User: The target is a DUF4279 domain-containing protein from Pseudomonadota, possibly just one domain of it, and the binder is a nanobody.

Target sequence: MIDELRLSVLLRGEMFSPKEAENITGLRLQDKLELGEISPRGRYRGKPIPYGTAQLEVPAEIPYDDRLMWIVRALEVNLKQLYECGAEETRVYAGYFYKDQCNFGFSKEELSAIAKLNIDFDISCYDMSDEDEE

Starting nanobody: EVQLVESGGGVVQPGGSLRLSCAASGSIFDVLSMYWYRQAAGIERELIATITSRGSADYVDSVKGRFTISRDNSENTMYLQMNSLRAEDTGLYYCAAWILRGSSFSLYWGQGTLVTVSS

Computed backbone of the complex, before any changes:
């Protein structure tokens, strides 16, 4: 069975500048919007967004077993600077795409490492069975 | 400076065996997934085996059952045991690894080691 776990970090704040964050940290951020830019989707689609926002996505070539630690290591080094750039909301997002049974877990080492970052960790599970239609 | 150095290539007859090594050295904070690629003449480099930092291995079908990837995290070294070698296994074998140095992970590559399988 081939299930997929996608991991990313949401970065957001009224004073957050994704461009500044990339410059200071060297991270490559995705889905970047600066405060006041016209949002392409969501609640503010077609309107100026009232905050800065971006995503830090785990590269697709990172195998399942290494994805959480990739995020932990990237954030351990950069989280203070991200907060200084205004990323007052920083949260790890896990999207798990499964068929039949939603089974996944993290080791005690991984859980300990993410806990030291003192950030929220959200999980969404998506049932990919043929039973449900869009 | 971070370096990946392969060794163990050589000339071998069909059906023979070789063991390749790839050692990571330099200022390394962490090493995550490691990979073996191979490149035959005139063909793009292809991924043949992956091993995670936790030791979980994956292979392409053409080498499954014949090749075994392993790693020693205390030495930041990866190995490829190649058995039942065939002429089509001839090529330049590269290691690659996601290595944390400084503020982010980067994918590093070795220089390659040549494997020749011929009568």
């Amino acid at each position: 069975m081939i299930d997929e776990l996608r991991l990313s970090v949401l970065l957001r704040g009224e004073m957050f500048s994704p461009k500044e964050a990339e410059n200071i940290t060297g991270l490559r951020l995705q889905d970047k919007l600066e405060l006041g830019e016209i949002s392409p989707r969501g609640r503010y689609r077609g309107k100026p967004i009232p905050y800065g926002t971006a995503q830090l996505e785990v590269p697709a070539e990172i195998p399942y077993d290494d994805r959480l630690m990739w995020i932990v290591r990237a954030l351990e080094v950069n989280l203070k600077q991200l907060y200084e750039c205004g990323a007052e909301e920083t949260r790890v997002y896990a999207g798990y795409f499964y068929k039949d049974q939603c089974n996944f877990g993290f080791s005690k080492e991984e859980l300990s490492a993410i806990a030291k970052l003192n950030i929220d960790f959200d999980i969404s599970c998506y049932d990919m069975s043929d039973e449900d239609e869009e | 400076e971070v370096q990946l150095v392969e060794s163990g290539g050589g000339v071998v007859q069909p059906g023979g065996s070789l063991r390749l090594s790839c050692a990571a050295s330099g200022s390394i904070f962490d090493v995550l997934s490691m990979y073996w690629y191979r490149q035959a003449a005139g063909i793009e480099r292809e991924l043949i085996a992956t091993i995670t930092s936790r030791g979980s291995a994956d292979y392409v079908d053409s080498v499954k059952g014949r090749f075994t990837i392993s790693r020693d995290n205390s030495e930041n070294t990866m190995y490829l045991q190649m058995n039942s070698l065939r002429a089509e296994d001839t090529g330049l074998y590269y290691c690659a690894a996601w290595i944390l140095r400084g503020s982010s992970f980067s994918l590093y590559w070795g220089q390659g080691t040549l494997v020749t399988v011929s009568s």

What is the site like?

Expert: It combines helical target residues, including Asp65, Asp66, Trp70, Arg73, Val77 and Glu110, with loop residues such as Glu61, Ile62 and Pro63. Numbering is sequential along each chain, without an antibody scheme. All structures and outcomes here are computed predictions, and none is measured in an assay.

User: Each round mutates the template, meaning the best nanobody so far. Is Ser104Thr, in CDR3, harmful or helpful?

Expert: Helpful, apparently, and by a large predicted margin. The starting nanobody cannot be placed reliably on the target, while this variant can. Yet Thr104 makes no consistent contact, so contacts do not explain the gain. The variant becomes the template.

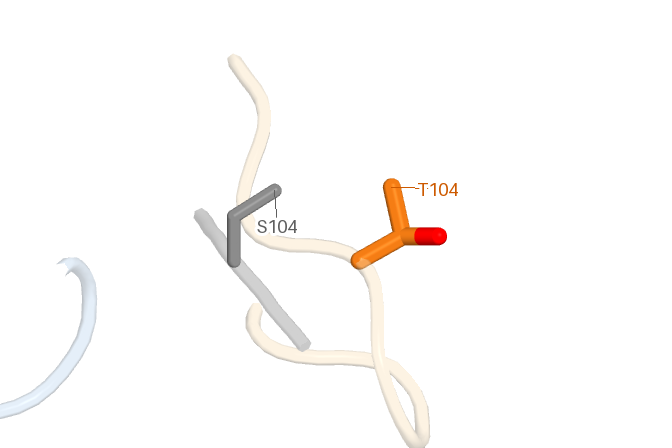
Ser104Thr, with the old binder laid onto the new pose, the old side chain gray and the new one orange; target residues, blue in close-ups, are too distant to appear. Throughout, dashed lines are the polar contacts of just the one model drawn; a bond that most other predictions lack is treated as absent in the text.

User: Is the effect of Arg54Ser, in CDR2, on affinity positive, negative, or null?

Expert: Strongly negative, as predicted. Arg54 forms a salt bridge with target Glu110, and with serine no reliable pose emerges. A short, neutral side chain cannot replace that charge pair, which may anchor the loop. Arg54 stays.

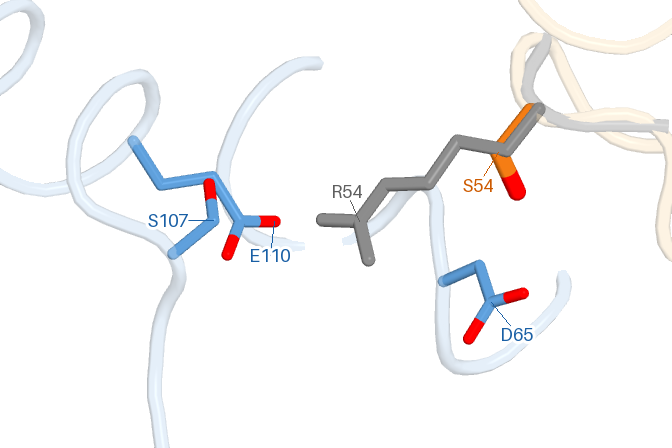
Arg54Ser laid onto the earlier pose, beside target Asp65, Ser107 and Glu110.

User: Predict the consequence of Leu107Lys, in CDR3, for target engagement.

Expert: Probably stronger engagement. Leucine only grazes target Glu61, whereas lysine lies against it and forms a salt bridge. Binder Trp98 also gains a hydrogen bond to Glu61. Matching this acid with a positive charge likely explains the gain, and Lys107 joins the template.

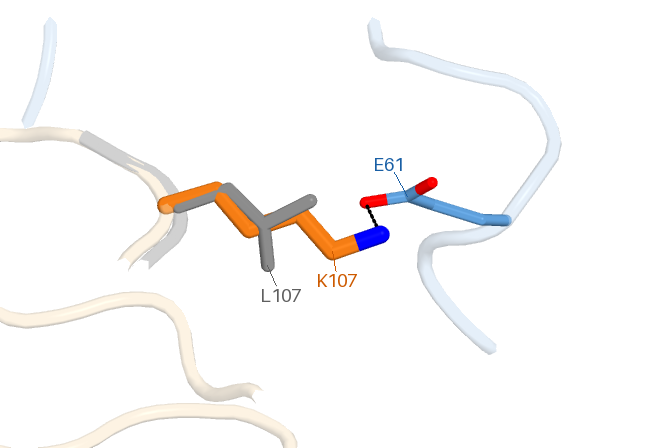
Leu107Lys beside target Glu61.

User: Does Phe105Glu, in CDR3, harm or help?

Expert: It is predicted to do great harm. Phe105 rests on target Trp70, Arg73 and Ala74, while the glutamate variant has no dependable placement. This patch seems to need a nonpolar surface, even with an arginine available to pair with an acid. Phe105 stays.

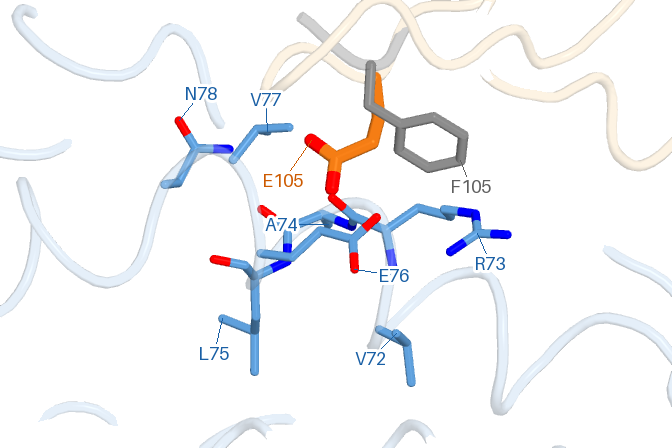
Phe105Glu laid onto the earlier pose, along target residues Val72 to Asn78.

User: Is Ser53Gly, in CDR2, positive, negative, or null for affinity?

Expert: Negative, with a large computed drop. Ser53 hydrogen-bonds to target Asp66 through both backbone and side chain, and glycine keeps only the backbone bond. Binder Tyr35 also stops packing against target Glu61. The lost hydroxyl probably matters, and glycine may loosen the loop too. The template keeps serine.

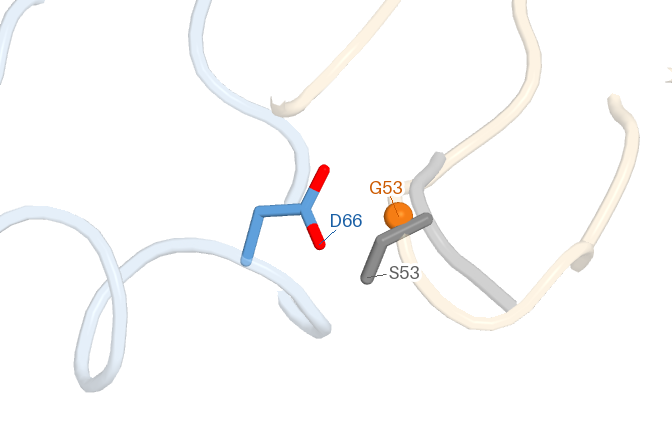
Ser53Gly beside target Asp66.

User: What should Thr104Gly do to target engagement?

Expert: Probably weaken it. In the current pose, either residue only brushes target Val77. Elsewhere, binder Trp98 gains packing on target Glu61, while binder Leu32 loses target Met69. Extra flexibility in CDR3 could be responsible, though the local contacts cannot settle that. Thr104 stays.

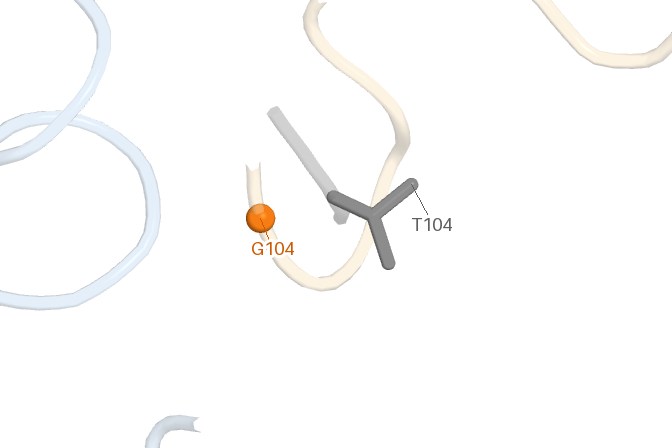
Thr104Gly, with no target residue near enough to draw.

User: Is Thr104Glu harmful or helpful?

Expert: Neither, apparently: predicted binding is about the same. Like threonine, glutamate just skims target Val77, so its charge presumably stays in solvent. The template is unchanged.

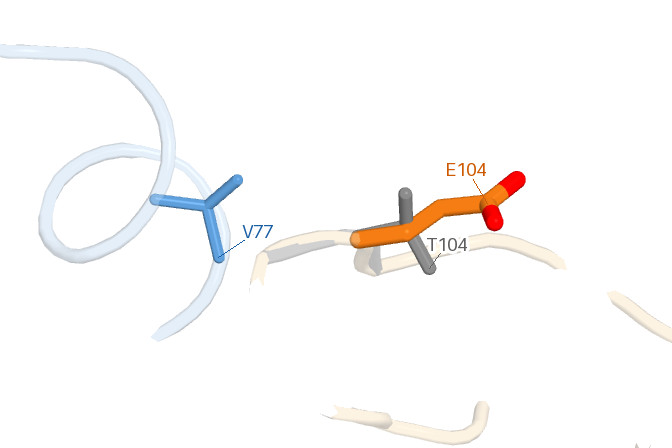
Thr104Glu beside target Val77.

User: Is the effect of Ser103Arg, also in CDR3, positive, negative, or null?

Expert: Essentially null for modelled affinity. Serine hardly reaches target Val77, while arginine lies against target Thr25 and Gln81 and makes a backbone hydrogen bond to Asn78. Nearby CDR3 residues gain contacts too, but binder Tyr35, Thr50 and Trp98 lose their packing on target Glu61, Pro63 and Trp70, respectively. Gains at the edge may be offset by losses in the centre. Ser103 stays.

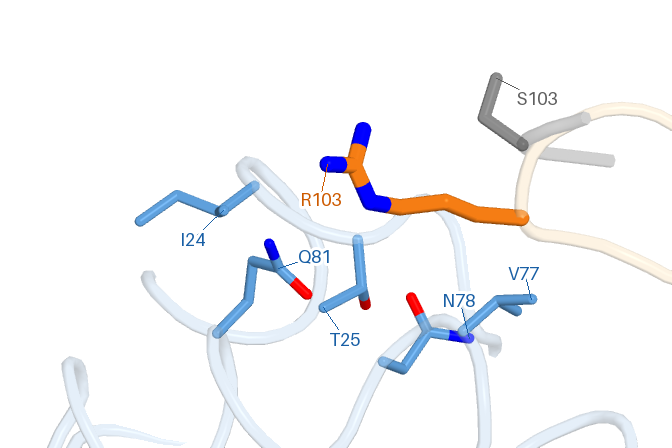
Ser103Arg, with the old binder laid onto the new pose, near target Thr25, Val77, Asn78 and Gln81.

User: Predict how Trp98Ile, in CDR3, affects engagement.

Expert: Probably much weaker engagement. Trp98 sits against target Pro59, Ile62 and Trp70 and hydrogen-bonds to Glu61. With isoleucine, the nanobody finds no convincing pose. Isoleucine is hydrophobic but lacks both the broad ring and its NH donor, either of which could matter. Trp98 stays.

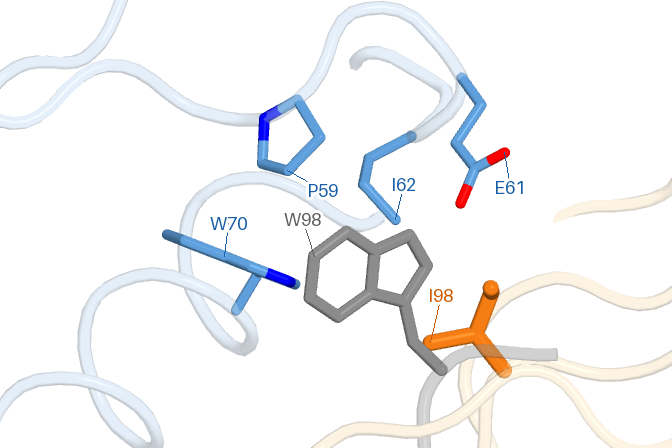
Trp98Ile among target Pro59, Glu61, Ile62 and Trp70.

User: Is Thr52Ser, in CDR2, harmful or helpful?

Expert: Helpful, according to the prediction. Threonine packs against target Pro63, Asp65 and Asp66. Serine keeps the Pro63 contact and hydrogen-bonds to Asp65, as binder Ser56 now does too, although binder Trp98 loses touch with target Pro59. Removing the methyl group may let the loop's hydroxyls approach the acid more favorably. Ser52 enters the template.

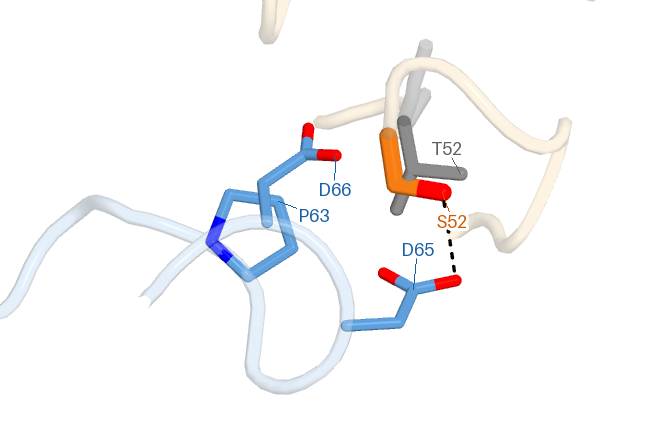
Thr52Ser beside target Pro63, Asp65 and Asp66.

User: Is Phe105Gly positive, negative, or null for affinity?

Expert: Sharply negative in the prediction. The phenyl ring now covers target Trp70, Arg73, Ala74 and Val77, whereas glycine holds no lasting contact. Binder Trp98 gains some packing but loses its hydrogen bond to target Glu61, and binder Leu32 leaves target Met69. Uncovering the helix is the likely main cost. Phe105 is retained.

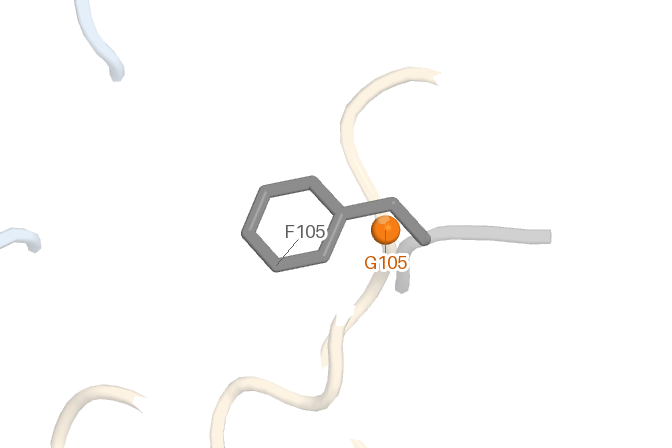
Phe105Gly, with the old binder laid onto the new pose and no target residue near enough to draw.

User: What consequence do you expect from Arg54Lys?

Expert: Probably no change in engagement. Both residues lie against target Asp65 and form a salt bridge with Glu110, and lysine adds a hydrogen bond to the Asp65 backbone. Taken with the serine result, this suggests that a long, positive side chain is what counts. The template keeps arginine.

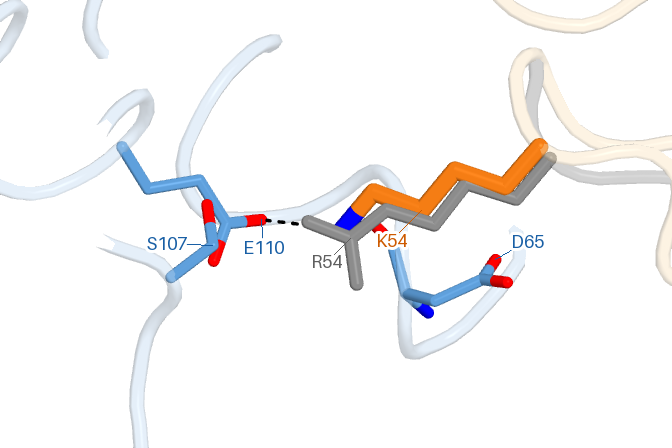
Arg54Lys beside target Asp65, Ser107 and Glu110.

User: Is Trp98Met harmful or helpful?

Expert: Harmful, apparently, with a large predicted loss. Methionine touches target Glu61 and Ile62 but lacks tryptophan's hydrogen bond to Glu61 and its packing on Trp70. Binder Leu32, Ser33 and Tyr35 also lose contacts, despite some new ones for Leu32 and Ser103. As with isoleucine, hydrophobicity alone seems insufficient. Trp98 remains.

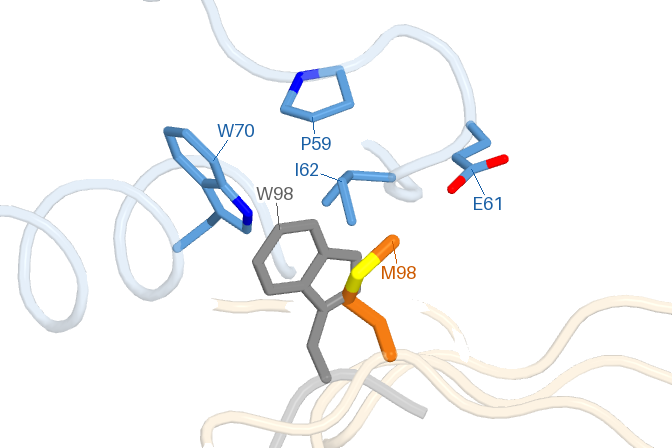
Trp98Met among target Pro59, Glu61, Ile62 and Trp70.

User: Is the effect of Phe105Leu on affinity positive, negative, or null?

Expert: Negative as modelled, though less so than glutamate or glycine. Leucine still meets target Trp70, Arg73 and Ala74 but misses Val77, which binder Ser103 picks up. Binder Leu32 also loses target Asp66 and Met69. A smaller nonpolar group appears to replace the ring only in part, so Phe105 stays.

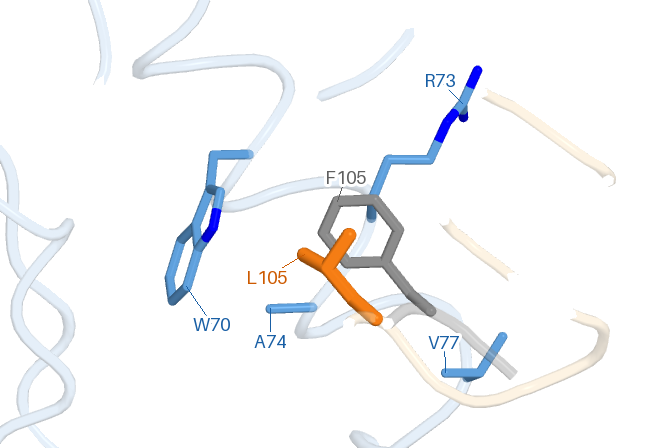
Phe105Leu against target Trp70, Arg73, Ala74 and Val77.

User: Predict the consequence of Ser56Leu, in CDR2.

Expert: Engagement is expected to stay about the same. Serine's hydrogen bond to target Asp65 gives way to packing on target Tyr64 and Asp65, and binder Ser33 loses its backbone hydrogen bond to target Asp66. The new packing may balance the polar losses. The template keeps Ser56.

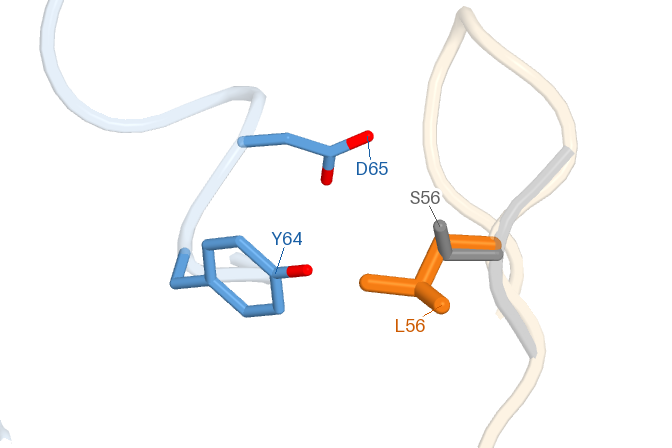
Ser56Leu beside target Tyr64 and Asp65.

User: Does Tyr35Asn, in CDR1, harm or help?

Expert: It harms predicted binding considerably. Tyrosine leans on target Glu61 and hydrogen-bonds to its backbone. Asparagine, presumably too short, makes no persistent contact. Binder Leu32, Phe105 and Lys107 lose some packing as well, suggesting that tyrosine helps seat the wider interface. Tyr35 stays.

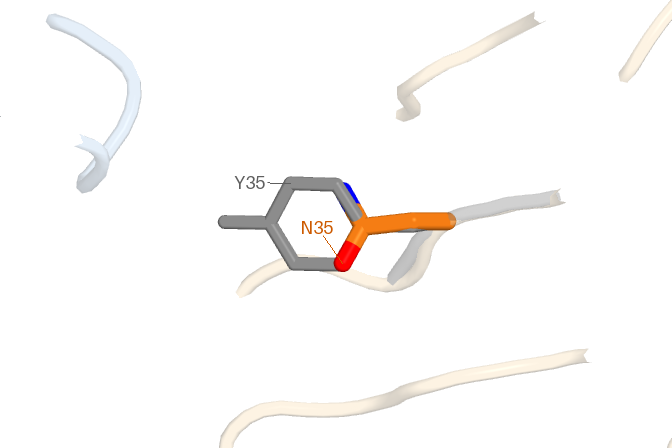
Tyr35Asn, with the old binder laid onto the new pose and no target residue near enough to draw.

User: Which design ranks best overall?

Expert: The one carrying Thr52Ser, Ser104Thr and Leu107Lys. It ranks far above the start, and its interface is predicted with confidence.

Final nanobody: EVQLVESGGGVVQPGGSLRLSCAASGSIFDVLSMYWYRQAAGIERELIATISSRGSADYVDSVKGRFTISRDNSENTMYLQMNSLRAEDTGLYYCAAWILRGSTFSKYWGQGTLVTVSS

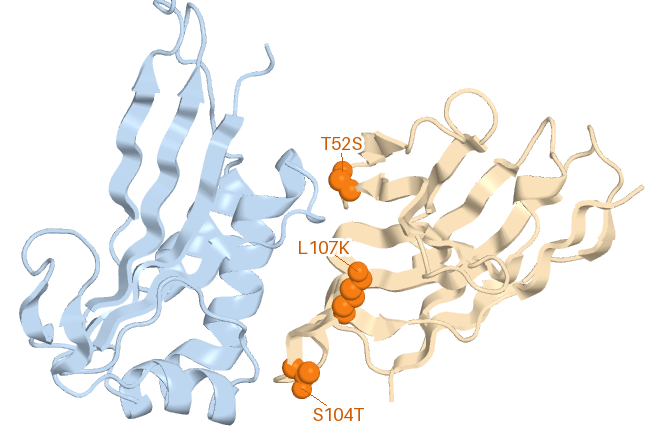
The final complex, with the target pale blue, the binder pale orange and side chains that differ from the start as orange spheres.

User: What does this target want from a binder?

Expert: The predictions favor aromatic packing combined with partners for the target's acids. Binder Trp98 and Phe105 cover the surface around target Trp70, while binder Tyr35 and Trp98 hold target Glu61. Positive side chains suit binder positions 54 and 107: arginine or lysine facing target Glu110, and lysine facing Glu61. Serines at binder positions 52 and 53 offer small hydrogen-bond donors to target Asp65 and Asp66.

Binder Asp30 also pairs with target Arg73, and binder Leu32 packs on target Asp66, Met69 and Trp70, but no round mutates either. Binder positions 56 and 103 tolerate the mutations tried, without benefit from the new contacts. Position 104 favors threonine or glutamate over serine or glycine, for reasons the contacts leave open.

The predictions disfavor replacing the binder's aromatics at 35, 98 and 105 with smaller side chains, putting an acid at 105, or removing the hydroxyl at 53 or the positive charge at 54.